Researcher: The target is the archaeal large ribosomal subunit protein eL31: MATKEEKEFKEIVYTIPLRDLLRTPRTSRAPKAIKLIRAYVARHRKTDPANIWIDKEVNEFIWSRGIEHPPNKVILKVSWYEGEDLVGIYLPDE

The starting binder is a nanobody: EVQLVESGGGTVQPGGSLRLSCEVSGTISSIYIYGWDRQAPGKQRELVATINVFGKINYADSVKGRFAISRDKDKNTVYLEMNNLKPEDTAVYYCDVKEFLPGGGGGRISWGQGTQVTVSS

In silico complex, binder last:
């Protein structure tokens, strides 16, 4: 089977500060955390926020402390294929 | 794992049309990008078109306006409608998929066996 040069799968880890959530009403903090994560990655990867997939385990992690007490920062793995706009966000697994 | 079966290739005259199909089976929940590549004899394989799970479509400049990629989620099938075909479009066309493996387990690209498209008078 012939193939073109293989596109590289890329990954990077970000430490995303979330302490600005302390200024967000308590009932909105966990949903706002997800929005902040998406905005941060979209800005740093220079991609449309609508092309960002957030893994379900990331959402479960953010909500694991309840809607009012998301973590002050989060370490997340961001993955993409070179040349493609779609970006995936995952918990770091190592 | 995923399996990809391309079909719909054949021989047509210049200006003709073909529709390629790629049936995708197996574990598809990790597939985020579907695409078509092609390779002419003695040439490097080149990207033709992609569609991602959010519906974003990209085309190679050489096929813009003539080719259309689409996906039927119910049938898990990817199509490439090729119109106004030219001799330069002669190649083996490959369906491919790009996965983000669960739990951040990395990426994987899978390809089918290809289907021949020949444009000649």
């Amino acid at each position: 089977m012939a193939t073109k040069e293989e596109k590289e799968f890329k990954e990077i880890v970000y430490t995303i500060p979330l302490r600005d959530l302390l200024r967000t009403p308590r009932t909105s903090r966990a949903p706002k955390a997800i929005k902040l994560i998406r905005a941060y990655v979209a800005r740093h990867r220079k991609t449309d926020p609508a092309n960002i997939w957030i893994d379900k385990e990331v959402n479960e992690f953010i909500w694991s402390r309840g809607i009012e007490h998301p973590p002050n920062k989060v370490i997340l793995k961001v993955s993409w294929y070179e040349g493609e706009d779609l970006v995936g966000i995952y918990l770091p697994d190592e | 794992e995923v399996q990809l079966v391309e079909s719909g290739g054949g021989t047509v005259q210049p200006g003709g049309s073909l529709r390629l199909s790629c049936e995708v089976s197996g574990t598809i929940s990790s597939i985020y990008i579907y695409g078509w590549d092609r390779q002419a004899p003695g040439k490097q394989r080149e990207l033709v078109a992609t569609i991602n799970v959010f519906g974003k479509i990209n085309y190679a400049d050489s096929v813009k306006g003539r080719f259309a990629i689409s996906r039927d989620k119910d049938k898990n099938t990817v199509y490439l409608e090729m119109n106004n075909l030219k001799p330069e479009d002669t190649a083996v066309y490959y369906c491919d998929v790009k996965e983000f493996l669960p739990g951040g387990g990395g990426g994987r690209i899978s390809w089918g066996q290809g289907t021949q498209v020949t444009v000649s008078s």

Where do they meet?

Modeller: Mainly on the target's strands, around Phe9, Trp53, Tyr81 and Tyr90, and on a loop carrying Glu84, Asp85 and Leu86. All three of the nanobody's binding loops, CDR1 to CDR3, take part. Numbering is sequential along each chain, not an antibody scheme. The structures and binding effects are all computed, and only experiments could confirm them.

Researcher: What does Thr50→Asn + Gly106→Met in the binder do to affinity?

Modeller: It reduces predicted affinity. Thr50 in CDR2 only grazes target Glu84, as Gly106 in CDR3 does target Phe9. The variant has no reliable placement on the target, so its contacts are unknown, and neither change can be blamed alone.

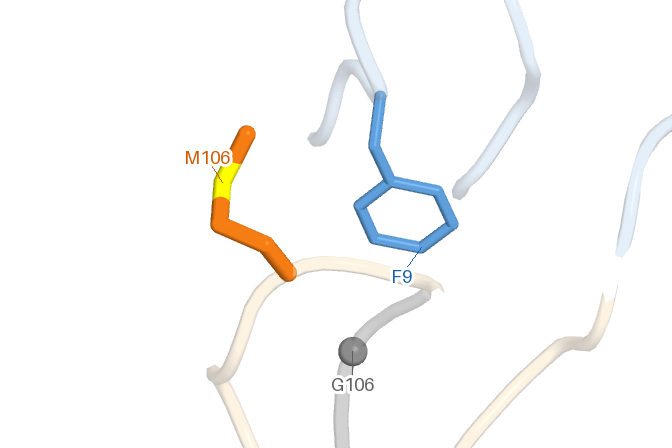
Gly106→Met overlaid on the earlier pose, with the old side chain gray, the new one orange and target Phe9 blue. Only one of the repeated predictions is pictured each time, with dashes for its possible hydrogen bonds; the text follows the consensus of the predictions, so the two can differ.

Researcher: Does binding rise after Ile33→Met + Lys98→Ser?

Modeller: No, it is predicted to fall. Ile33 in CDR1 rests against target Glu84, while Lys98 in CDR3 forms a salt bridge with that glutamate and lies against target Tyr81. The new pose is uncertain, but serine lacks lysine's charge and reach, a plausible part of the loss.

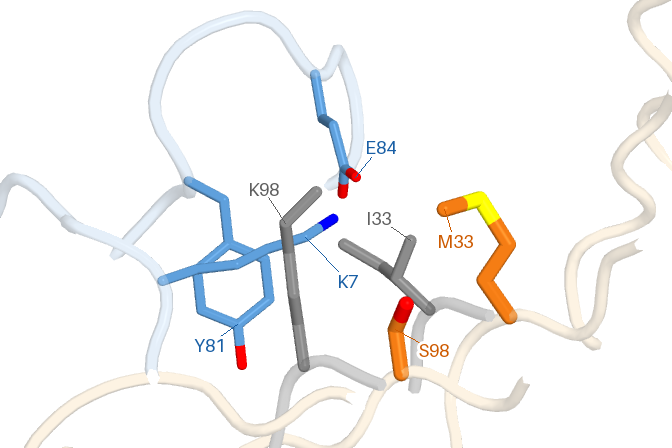
Ile33→Met + Lys98→Ser with target Lys7, Tyr81 and Glu84.

Researcher: Where does Arg108→Thr land relative to the working design?

Modeller: Below it, by prediction. Arg108 in CDR3 makes a backbone hydrogen bond to target Tyr81. Threonine could in principle keep that bond, yet no dependable pose emerges, so the side chain may help shape the loop.

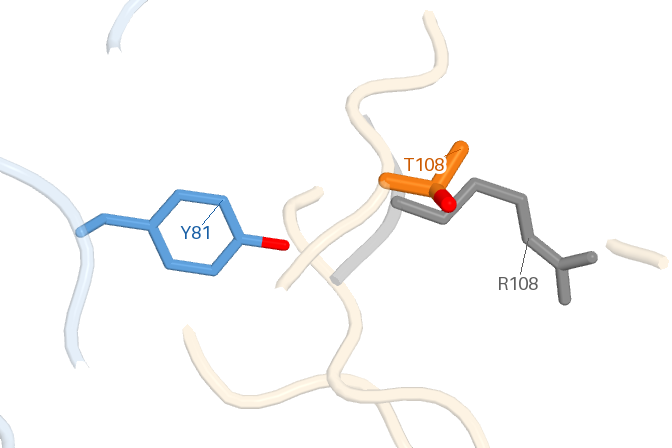
Arg108→Thr overlaid on the earlier pose, with target Tyr81.

Researcher: Is binding diminished with Gly106→Phe?

Modeller: Yes, modelled binding is diminished. Gly106 just brushes target Phe9, and offering that ring an aromatic partner leaves the complex poorly defined. The loop may need glycine's small size or flexibility.

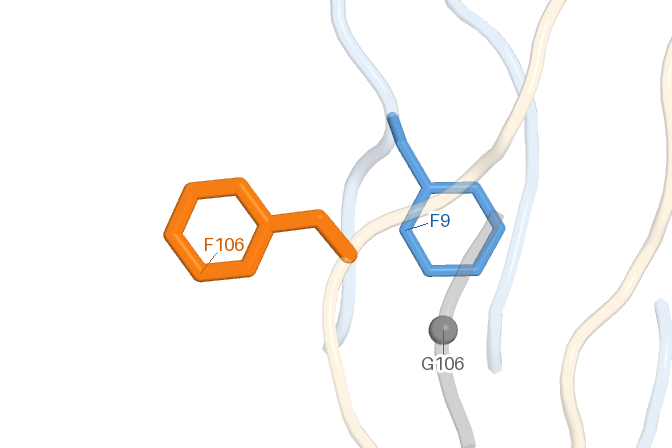
Gly106→Phe overlaid on the earlier pose, with target Phe9.

Researcher: Could Phe100→Trp + Gly107→Pro weaken the interaction?

Modeller: Yes, it is expected to. In CDR3, Phe100 nestles among target Phe9, Tyr81, Leu86, Gly88 and Tyr90, while Gly107 skims Phe9 and Tyr81. The variant cannot be placed reliably. Tryptophan may crowd the patch or proline may distort the loop, but this design cannot separate the two.

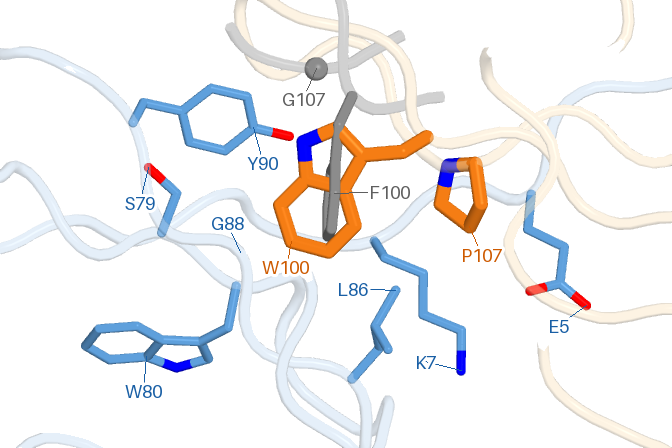
Phe100→Trp + Gly107→Pro with target residues including Trp80, Leu86 and Tyr90.

Researcher: What does Tyr32→Trp + Lys98→Phe do to affinity?

Modeller: It lowers the computed affinity. Tyr32 in CDR1 hydrogen-bonds to target Trp53 and sits against both it and Leu86. Tryptophan adds bulk there, and Phe98 cannot form the salt bridge to target Glu84. Either could explain why no clear pose remains.

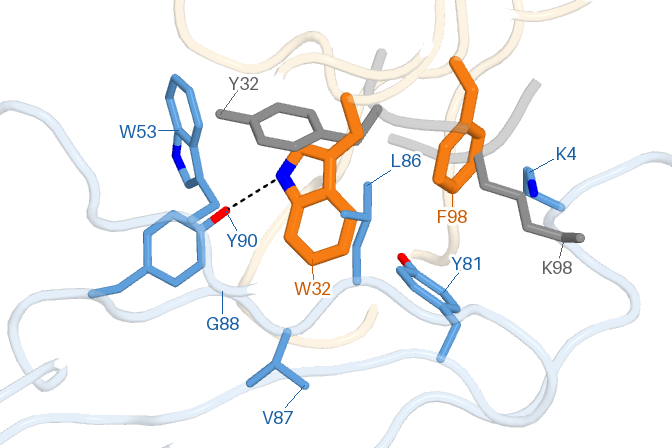
Tyr32→Trp + Lys98→Phe with target residues including Trp53, Tyr81 and Leu86.

Researcher: Does binding rise after Ile33→Tyr + Lys98→Phe?

Modeller: No, predicted binding falls. Both original residues touch target Glu84, and the new arrangement is unresolved. Uncharged rings would leave that acid without its positive partner, though neither change is isolated here.

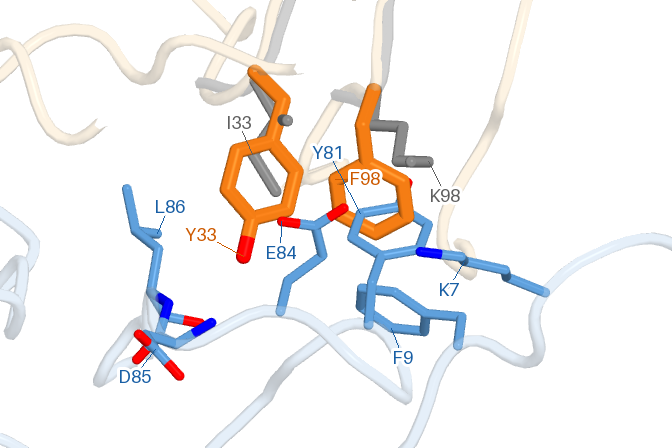
Ile33→Tyr + Lys98→Phe overlaid on the earlier pose, with target residues including Tyr81, Glu84 and Leu86.

Researcher: Where does Gly104→Leu land against the working design?

Modeller: Below it in the predictions. Gly104 in CDR3 makes a backbone hydrogen bond to target Lys77, and leucine gives no trustworthy pose. That bond may depend on a backbone shape that glycine adopts more easily.

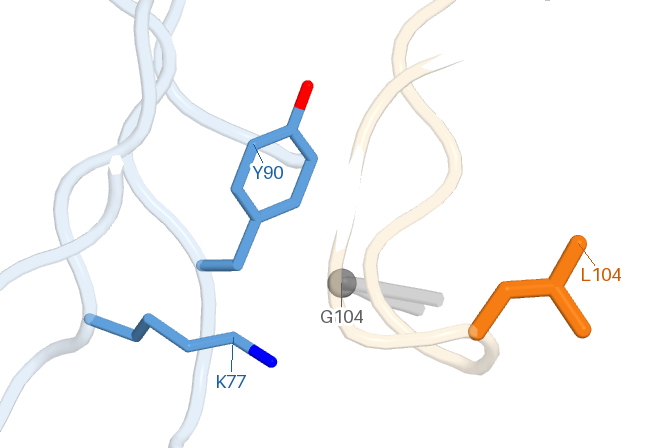
Gly104→Leu overlaid on the earlier pose, with target Lys77 and Tyr90.

Researcher: Is binding diminished with Thr50→His + Gly107→Leu?

Modeller: Yes, it is predicted to be. Thr50 lightly touches target Glu84, and Gly107 target Phe9 and Tyr81. Both replacements are larger and may not fit, but with the variant's placement uncertain, the contacts cannot settle the cause.

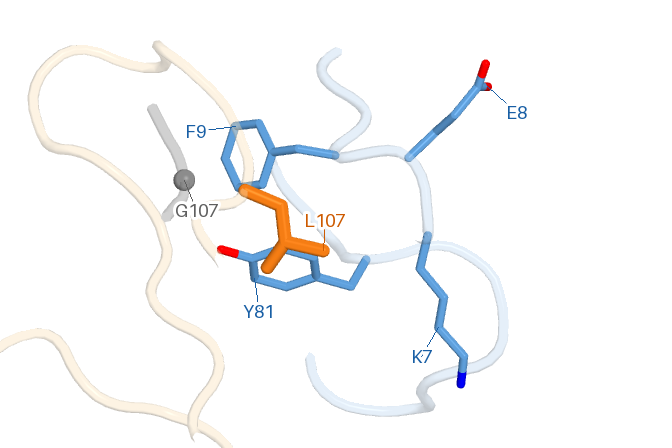
Gly107→Leu overlaid on the earlier pose, with target Lys7, Glu8, Phe9 and Tyr81.

Researcher: Could Val53→Ile weaken the interaction?

Modeller: Unlikely; it is predicted to strengthen it, and this variant replaces the starting sequence as the working design. Binder residue 53, in CDR2, only grazes target Leu86 both before and after. A slightly larger hydrophobic side chain suits a leucine neighbour, but the contacts do not explain the gain.

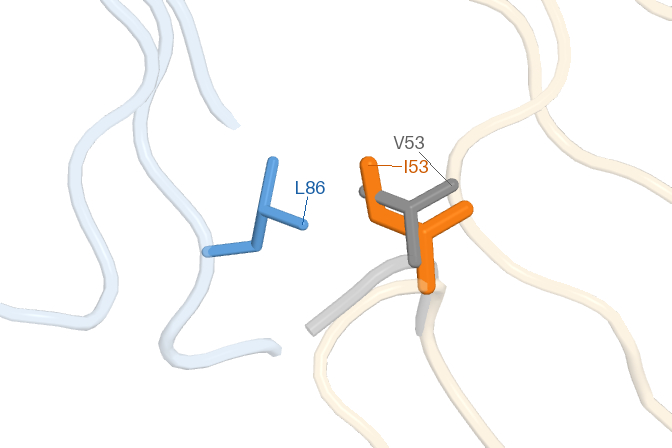
Val53→Ile with target Leu86.

Researcher: What does Phe100→Val do to affinity?

Modeller: It raises predicted affinity, so Val100 joins Ile53 in the working design. Valine keeps contact with target Phe9 and Tyr90 but gives up Trp80, Tyr81, Leu86 and Gly88. Meanwhile binder Ile53 settles against target Leu86, and binder Gly103 gains a backbone hydrogen bond to target Lys77. The smaller side chain may let the loops shift in ways that repay the lost packing.

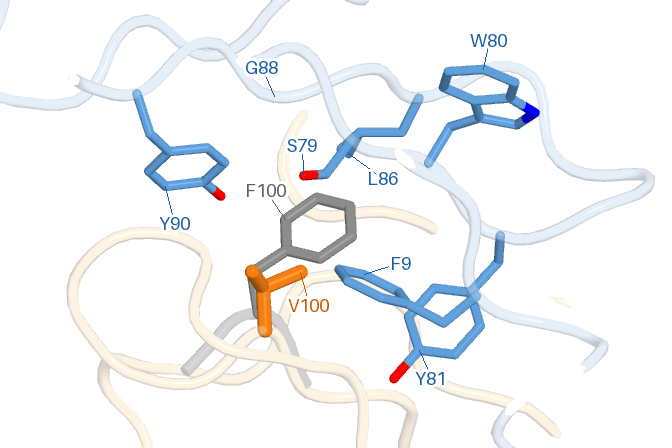
Phe100→Val with target residues including Phe9, Tyr81, Leu86 and Tyr90.

Researcher: Does binding rise after Lys98→Arg?

Modeller: No, modelled binding falls sharply. Lysine lies along target Tyr81 and pairs with Glu84, whereas arginine yields no convincing pose. Since the positive charge is retained, the site seems to need lysine's slimmer shape as well.

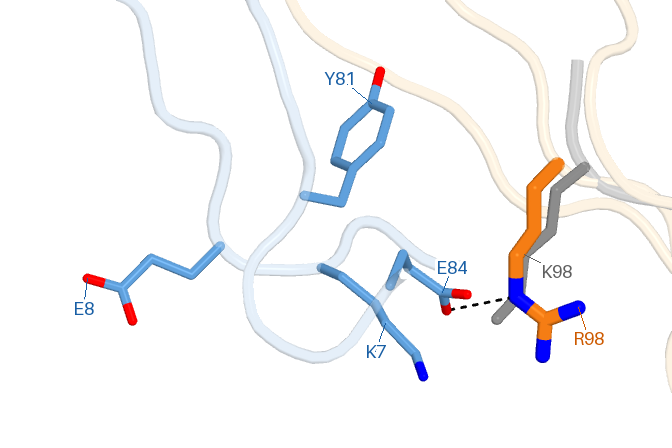
Lys98→Arg with target Lys7, Glu8, Tyr81 and Glu84.

Researcher: Where does Tyr32→Phe + Val100→Phe land relative to the working design?

Modeller: Above it, by prediction, and both changes are carried forward. Phe32 stays against target Trp53 and Leu86 but loses tyrosine's hydrogen bonds, which in the preceding design reach Trp53 and Tyr90. Phe100 recovers its broad patch and also touches target Ser79. Binder Ile33 gains packing with target Leu86 as binder Ile53 loses it. Binder Lys56 no longer packs against target Asp85, though their salt bridge remains, and the Gly103 bond disappears.

Because residue 100 is back to phenylalanine, this design differs from the earlier Val53→Ile design only at 32. That points to Phe32 as a gain, perhaps because a plain ring suits its hydrophobic neighbours. It does not show that restoring Phe100 helps.

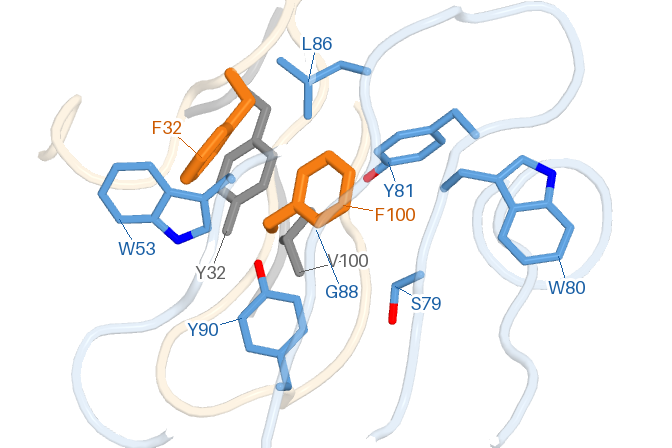
Tyr32→Phe + Val100→Phe with target residues including Trp53, Tyr81, Leu86 and Tyr90.

Researcher: Is binding diminished with Asn52→Met?

Modeller: Yes, predicted binding is greatly diminished. Asn52 in CDR2 hydrogen-bonds to target Asn51 and leans on Leu86, while methionine merely brushes target Glu84, Asp85 and Leu86. Binder Phe54 also comes away from target Asn51, Ile52 and Trp53. New contacts, from binder Phe100 to target Trp53 and Val87 and from binder Leu101 to target Tyr90, do not compensate. The short polar side chain probably helps seat CDR2.

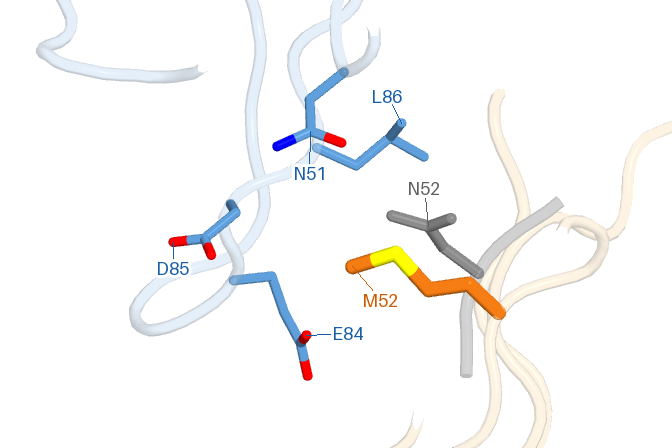
Asn52→Met with target Asn51, Glu84, Asp85 and Leu86.

Researcher: Could Gly106→Leu weaken the interaction?

Modeller: Yes, it is expected to weaken it severely. Glycine's light touch on target Phe9 gives way to an unresolved complex. As with phenylalanine here, a large side chain may obstruct the loop or restrict its backbone.

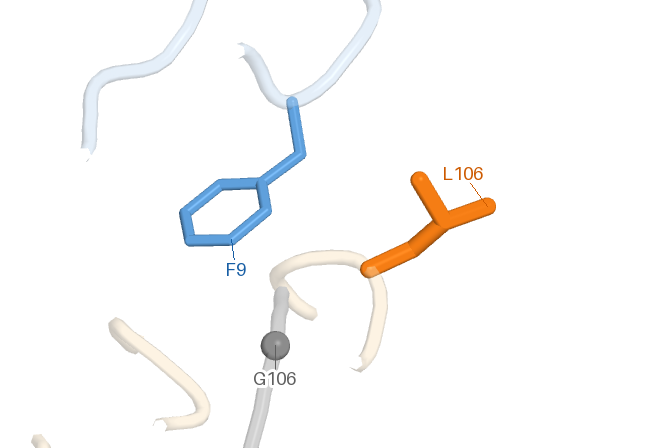
Gly106→Leu with target Phe9.

Researcher: What does Arg108→Leu do to affinity?

Modeller: It greatly reduces computed affinity. Arg108 has its backbone bond to target Tyr81, and leucine, like threonine, gives no reliable pose. Arginine's length or charge may matter, but that bond alone does not explain why.

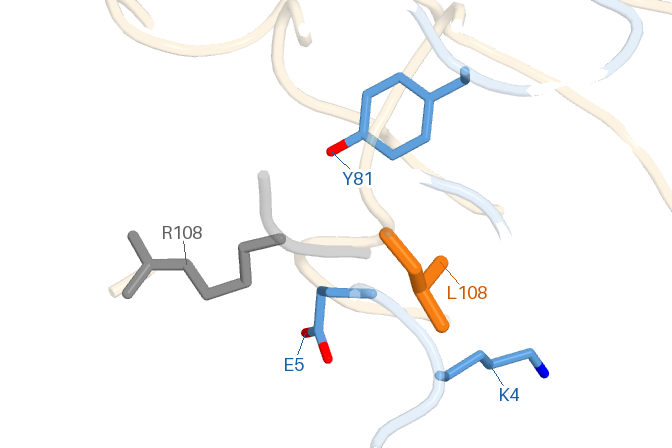
Arg108→Leu overlaid on the earlier pose, with target Lys4, Glu5 and Tyr81.

Researcher: Does binding rise after Phe54→Leu?

Modeller: No, it is predicted to fall. At this CDR2 position, leucine keeps target Asn51, Trp53 and Leu86 but loses Ile52. Binder Asn52 loses its hydrogen bond to target Asn51, binder Ile53 gains contact with target Trp53, and binder Gly104 switches its backbone bond from target Lys77 to Asp93. The ring's greater reach may keep CDR2 aligned.

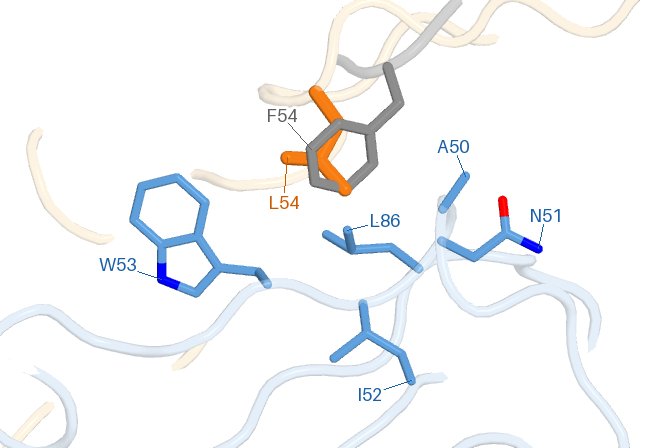
Phe54→Leu with target Ala50, Asn51, Ile52, Trp53 and Leu86.

Researcher: Where does Gly107→Thr land against the working design?

Modeller: Far below it in the predictions. Gly107 only skims target Phe9 and Tyr81, yet threonine leaves the binder without a dependable placement. A branched side chain may prevent the turn this part of CDR3 needs.

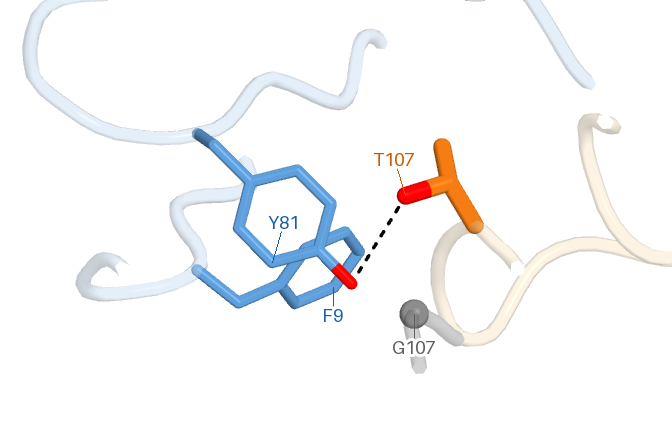
Gly107→Thr with target Phe9 and Tyr81.

Researcher: Which design is best overall?

Modeller: The one carrying Tyr32→Phe + Val53→Ile. It is predicted to bind far better than the start, with moderate confidence in its modelled interface. Its sequence is: EVQLVESGGGTVQPGGSLRLSCEVSGTISSIFIYGWDRQAPGKQRELVATINIFGKINYADSVKGRFAISRDKDKNTVYLEMNNLKPEDTAVYYCDVKEFLPGGGGGRISWGQGTQVTVSS

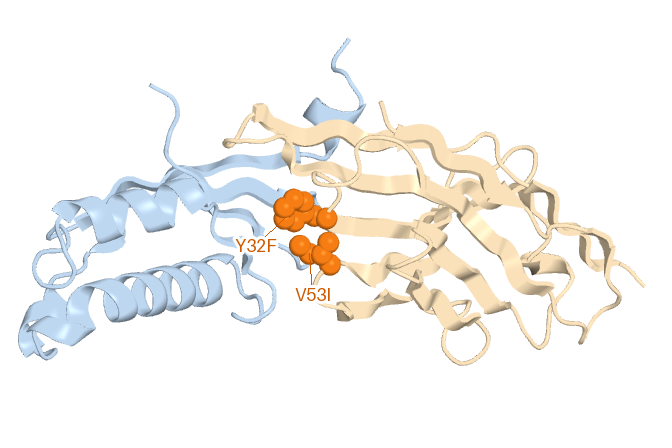
The whole final complex, with the target pale blue, the binder pale orange, and the changed side chains, Phe32 and Ile53, as orange spheres.

Researcher: What does this target want from a binder?

Modeller: The predictions favor hydrophobic cover over target Trp53 and Leu86, with phenylalanine at binder positions 32 and 54 and isoleucine at 53. Binder position 100 needs to meet target Phe9 and Tyr90, and both phenylalanine and valine serve, so broader contact is not automatically better.

Around that core they favor closely fitted polar partners: binder Asn52 for target Asn51, and binder Lys98 for target Glu84 and Tyr81. Binder Lys56 also pairs with target Asp85, though no change probes it. CDR3 adds backbone bonds from Glu99 and Arg108 to target Tyr81, and from Gly104 to target Lys77.

They disfavor replacing Lys98, even with arginine, exchanging Asn52 for methionine, or putting a shorter, uncharged residue at 108. They also favor keeping glycine at 104, 106 and 107, where every design with a larger residue fares worse.